Researcher: The target is a peptidylprolyl isomerase from Flavobacteriaceae, and the starting design is a 94-residue minibinder.

Target: MKNLLTVLAFAGTLFIGMQSVSAQSLSQDQNRPEVIAKQETAKISDELGLNGDQQRATFRALVAKEVSYQKDVNGKDLNSPAVKAEKQKTDAALNEAMKKILTDDQYAKWLKTNN

Starting design: SLIEITILIGIGKIQEIINKIPGVPPLSPREIRRLIALLEDAAEDEEEPAEELAEEIAQILKPMMPKIPEESLEEIKEVLKTTISIAKYIRKLN

How does the design sit?

Modeller: Every structure and outcome here is predicted by a model, not measured. The binder's first helix lies along a largely hydrophobic target stretch from Val7 to Met18. Its second reaches from target Leu14 and Met18, past Arg32 and Glu34, to Arg56, Arg60 and Val63. Its third also meets target Arg60, along with Ala64.

Researcher: What does changing binder leucine 38 to lysine do in the first round?

Modeller: It ranks far lower, so the starting design stays. Leu38 rests against target Val63, whereas the lysine variant cannot be placed reliably. A charge is probably costly on this nonpolar spot.

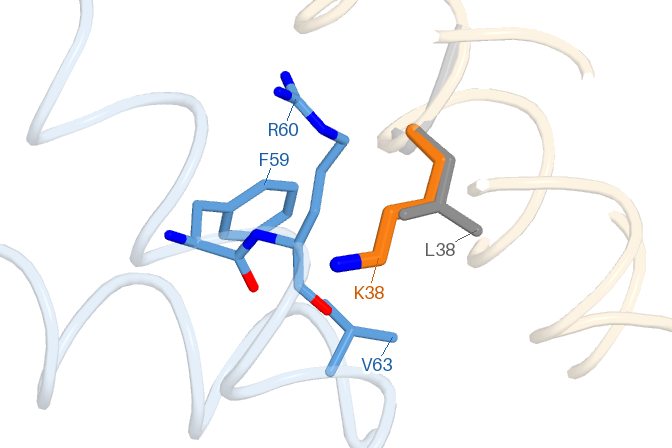
Leucine 38 to lysine, laid onto the earlier design's pose, with the old side chain gray, the new one orange and target Phe59, Arg60 and Val63 blue. Throughout, dashed lines are the polar contacts of just the one model drawn; a bond that most other predictions lack is treated as absent in the text.

Researcher: And arginine 33 to glutamate, in the second helix?

Modeller: That comes out ahead in the prediction and becomes the best design so far. Arg33 lies against target Arg32, putting two positive charges together. Glu33 only grazes target Arg32 and Glu34, so the gain likely comes from relieving that repulsion.

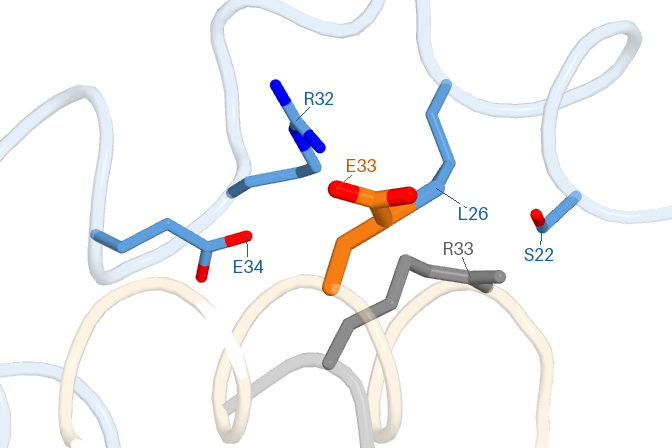
Arginine 33 to glutamate, near target Arg32 and Glu34.

Researcher: What about glutamate 44 to serine?

Modeller: It scores below the best design so far and is dropped. At the end of the second helix, either residue makes a backbone hydrogen bond with target Arg56, so the contacts don't explain the drop.

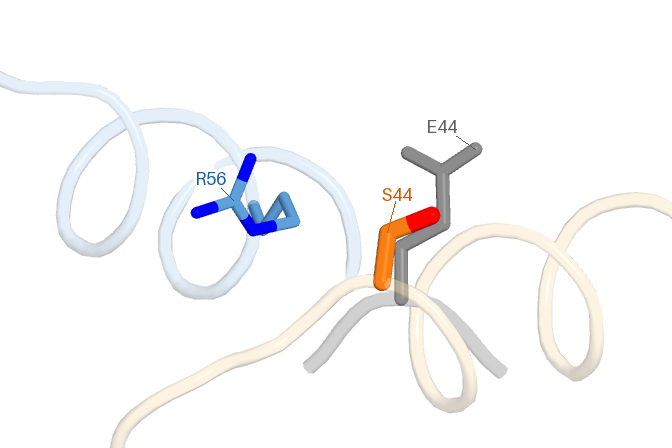
Glutamate 44 to serine, beside target Arg56.

Researcher: How does proline 63 to leucine fare?

Modeller: It ranks far higher and is carried forward with Glu33. Pro63, in the third helix, touches target Lys71. Leu63 sits against target Ala64 instead, and binder Met64 gains contact with target Val67, although binder Glu56 fits less closely against target Arg60. Proline disrupts helical hydrogen bonding, so leucine may steady the helix while adding nonpolar surface.

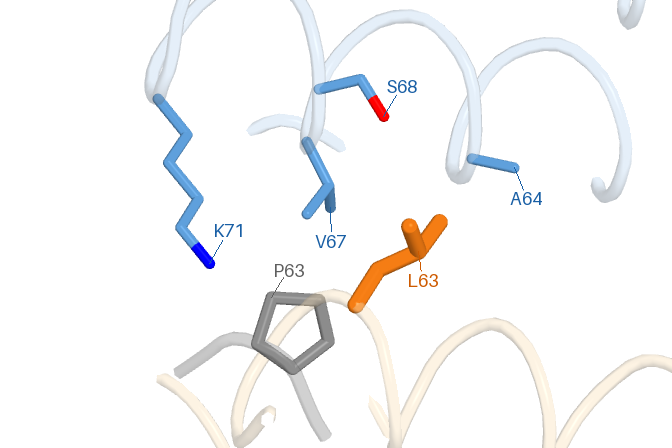
Proline 63 to leucine, with target Ala64, Val67, Ser68 and Lys71.

Researcher: And next door, methionine 64 to leucine?

Modeller: The variant falls far behind in the prediction, so Met64 stays. Methionine leans on target Val67, while leucine leaves the model with no dependable arrangement. Both are hydrophobic, which suggests that a slender, flexible chain fits where a branched one cannot.

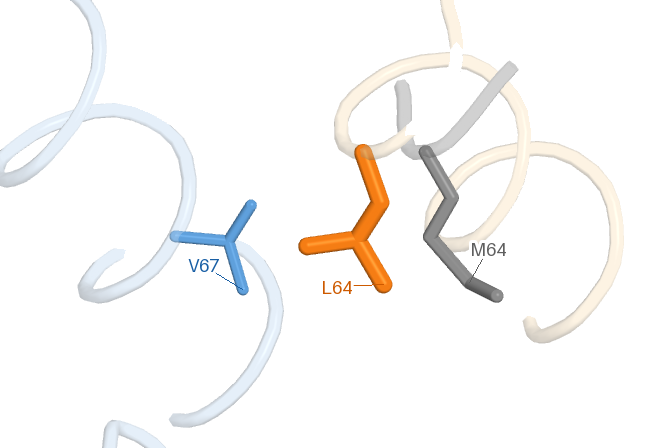
Methionine 64 to leucine, beside target Val67.

Researcher: What happens with arginine 34 to threonine?

Modeller: It outperforms the best design so far in silico and is kept. From the second helix, Arg34 spreads over target Pro33, Glu34, Val63 and Val67, forming a salt bridge with that glutamate. Thr34 simply hydrogen-bonds to target Glu34, and a like-charge approach between binder Arg30 and target Arg32 disappears. A compact polar residue may let the surfaces settle together more comfortably, despite touching less.

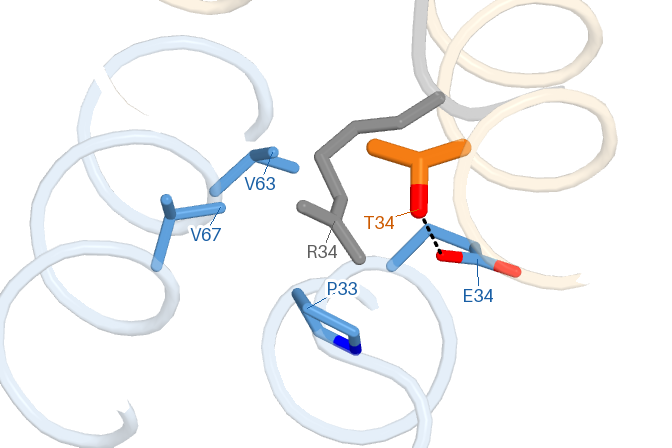
Arginine 34 to threonine, with target Pro33, Glu34, Val63 and Val67.

Researcher: What does leucine 38 to tyrosine give?

Modeller: A design that ranks far worse and is set aside. Tyr38 touches target Arg60 and Val63, as Leu38 now does, and binder Asp45 gains packing against that arginine. However, binder Leu63 and Met64 lose their contacts with target Ala64 and Val67. The larger ring may prop the third helix away.

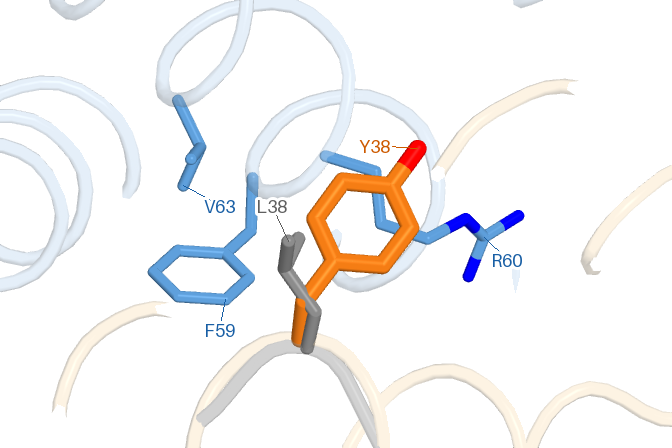
Leucine 38 to tyrosine, with target Phe59, Arg60 and Val63.

Researcher: And serine 1 to tyrosine?

Modeller: It ranks lower, and serine remains. Neither residue, at the tip of the binder chain, makes lasting contact with the target, so the interface offers no explanation.

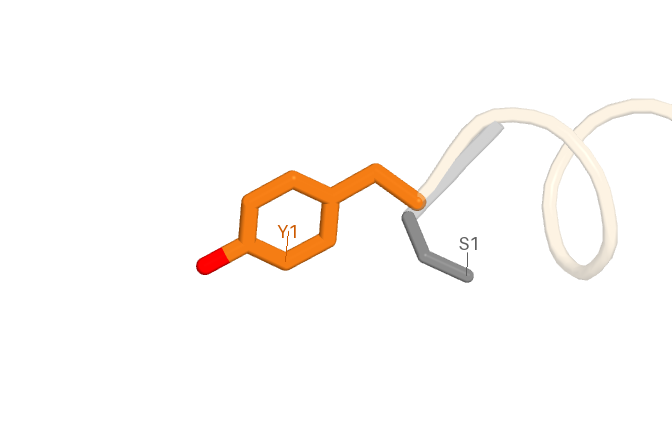
Serine 1 to tyrosine, with no target residue close enough to draw.

Researcher: How about glycine 12 to glutamate, in the first helix?

Modeller: It ranks about level and is not adopted. Gly12 lightly brushes target Val7 and Phe10, while Glu12 lies against that phenylalanine. A charged side chain may gain little from such a nonpolar partner.

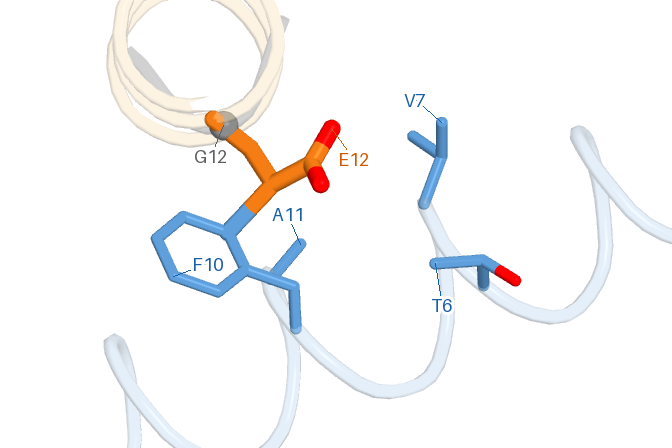
Glycine 12 to glutamate, with target Thr6, Val7, Phe10 and Ala11.

Researcher: And glutamate 16 to asparagine, a turn along?

Modeller: The prediction is essentially unchanged, so Glu16 stays. It contacts target Thr6 and Val7, whereas the shorter asparagine hardly reaches the valine. Those contacts seem to contribute little.

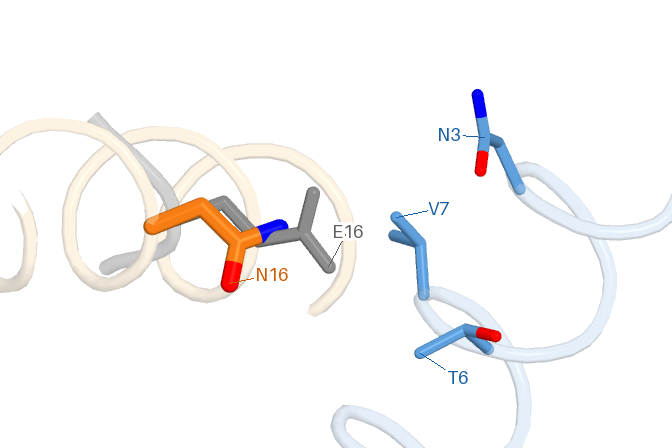
Glutamate 16 to asparagine, with target Asn3, Thr6 and Val7.

Researcher: What comes of leucine 53 to glutamate?

Modeller: It underperforms in silico and is discarded. Leu53, in the third helix, lies against target Arg60, and Glu53 forms a salt bridge with it instead. Binder Asp41 and Asp45 gain salt bridges to target Lys38 and Arg56, respectively. But Asp41 loses its packing against target Arg60, and binder Glu44 its backbone hydrogen bond with target Arg56. The added charge pairs apparently don't repay the lost fit.

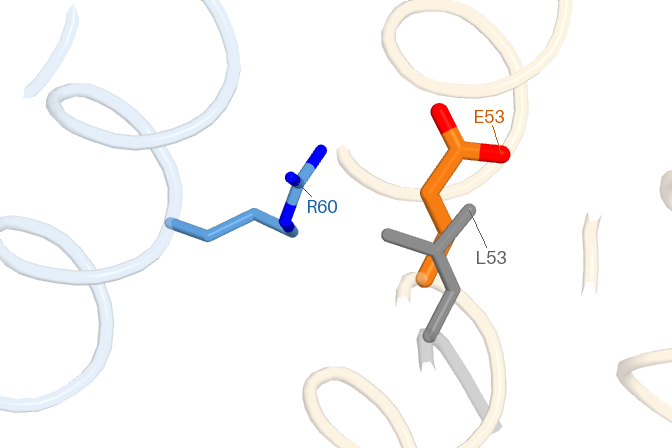
Leucine 53 to glutamate, beside target Arg60.

Researcher: What about isoleucine 36 to histidine?

Modeller: This round is roughly a tie, and isoleucine is retained. Both residues reach target Met18 from the second helix, and binder Glu56 gains packing against target Arg60. The position seems to tolerate a more polar side chain.

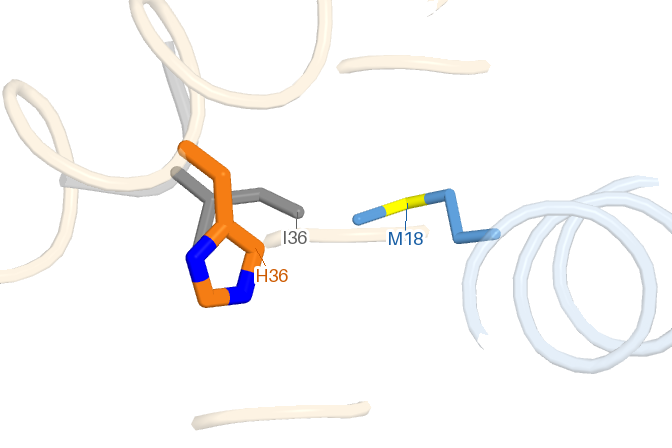
Isoleucine 36 to histidine, beside target Met18.

Researcher: And glutamate 56 to lysine?

Modeller: It comes out behind in the prediction, so Glu56 stays. The third helix's salt bridge to target Arg60 goes, and lysine finds no stable partner. Binder Glu48 picks up a bridge to that arginine, but binder Asp41 stops packing against it. A positive charge probably suits this basic patch poorly.

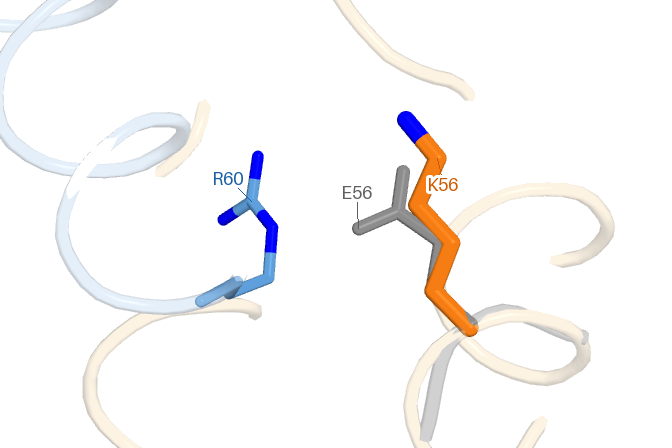
Glutamate 56 to lysine, near target Arg60.

Researcher: How does threonine 34 to phenylalanine do?

Modeller: It scores far below the best design so far, which keeps Thr34. The ring trades the hydrogen bond for packing against target Glu34, Val63 and Val67. Binder Leu38 shifts from target Arg60 to Phe59, and binder Leu63 leaves target Ala64. Since arginine also trails threonine, bulk here seems to disturb the neighbouring fit.

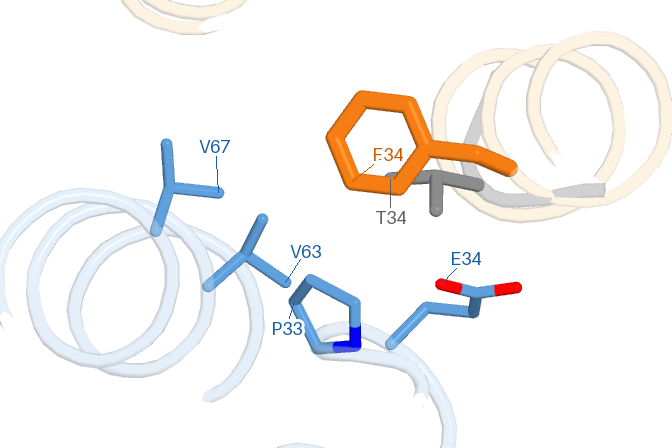
Threonine 34 to phenylalanine, with target Pro33, Glu34, Val63 and Val67.

Researcher: And glutamate 44 to glutamine?

Modeller: It ranks about the same and is not taken up. Gln44 preserves the backbone hydrogen bond with target Arg56 and also rests against that residue. Given the drop with serine, length may matter more here than charge.

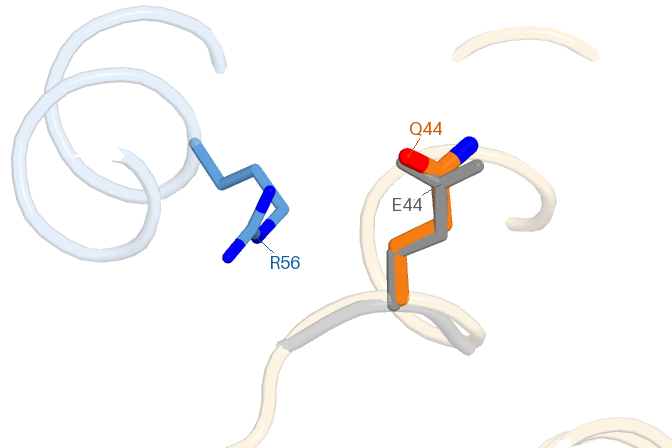
Glutamate 44 to glutamine, beside target Arg56.

Researcher: What does isoleucine 11 to threonine do?

Modeller: The ranking hardly moves, and Ile11 stays. It only skims target Phe10 and Leu14 from the first helix, so there is probably little to lose. Threonine makes no persistent contact, while binder Glu56 settles against target Arg60.

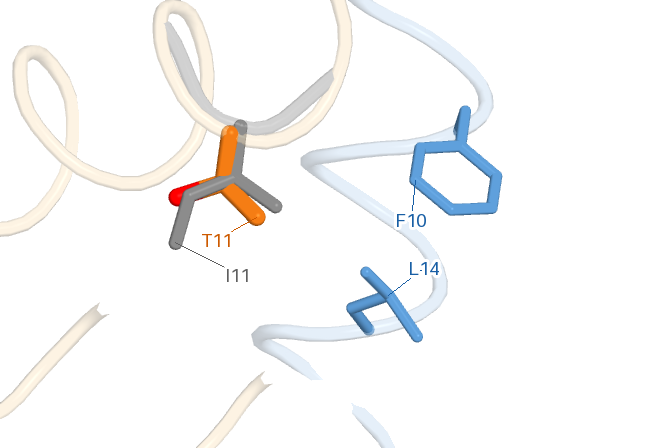
Isoleucine 11 to threonine, near target Phe10 and Leu14.

Researcher: How about leucine 63 to isoleucine?

Modeller: The two score about evenly, so leucine remains. Leu63 touches target Ala64, whereas Ile63 meets target Val67 and Ser68. Either aliphatic residue appears to find a place along this target helix.

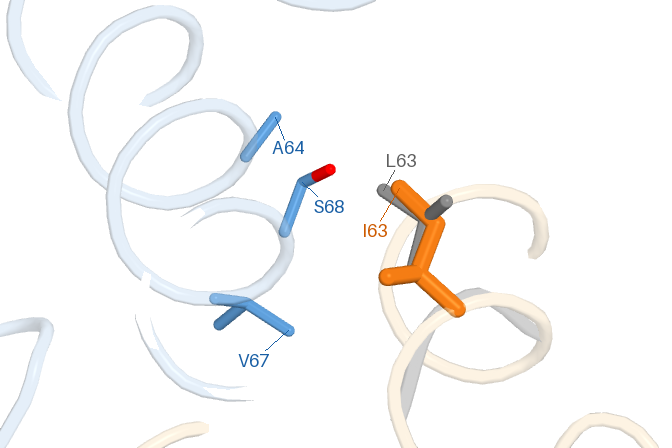
Leucine 63 to isoleucine, with target Ala64, Val67, Ser68 and Lys71.

Researcher: And glutamine 15 to methionine?

Modeller: It ranks on a par with the best design so far and is not kept. Gln15, in the first helix, lies against target Phe10. Met15 just brushes target Leu14, and binder Glu56 gains packing against target Arg60. The extra hydrophobicity seems to find no snug site.

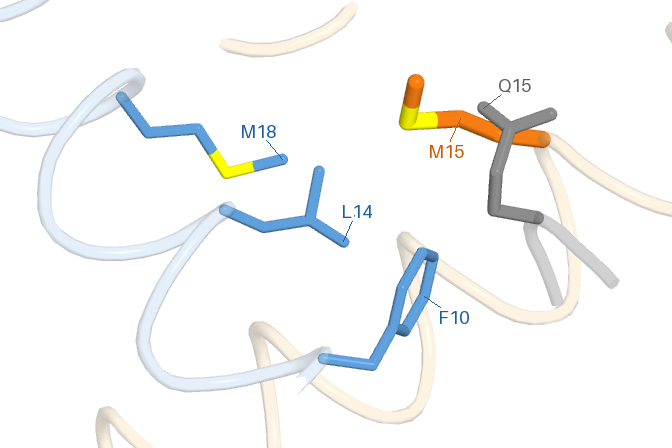
Glutamine 15 to methionine, with target Phe10, Leu14 and Met18.

Researcher: Which design is best overall?

Modeller: The one combining arginine 33 to glutamate, proline 63 to leucine and arginine 34 to threonine. It ranks far above the start, and its interface is predicted with confidence.

Final design: SLIEITILIGIGKIQEIINKIPGVPPLSPREIETLIALLEDAAEDEEEPAEELAEEIAQILKLMMPKIPEESLEEIKEVLKTTISIAKYIRKLN

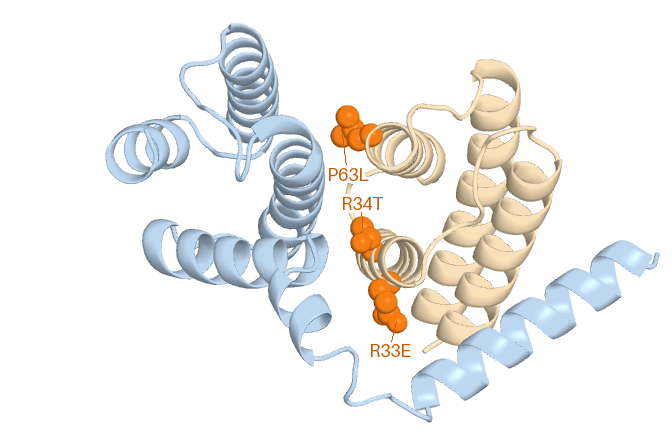
The whole final complex, with the target pale blue, the binder pale orange and the side chains that differ from the start as orange spheres.

Researcher: What does this target want from a binder?

Modeller: The predictions favor well-fitted nonpolar side chains along the target helix from Arg60 to Val67: leucine at binder positions 38 and 53, leucine or isoleucine at 63, and methionine at 64. They favor acidic partners for target Arg60, notably binder Glu56; binder Asp41 and Asp45 also pair with it, but are untested. Near target Arg32 and Glu34, they prefer glutamate at binder position 33 and a small, hydrogen-bonding threonine at 34, while position 44 takes glutamate or glutamine. The first helix covers the target's hydrophobic stretch, though the edits at 11, 12, 15 and 16 make little difference.

In the binder, the predictions argue against positive charge at 33 or 56, bulk at 34, lysine or tyrosine at 38, serine at 44, glutamate at 53, proline at 63 and leucine at 64. They also disfavor extra contacts or salt bridges that come at the cost of the surrounding packing.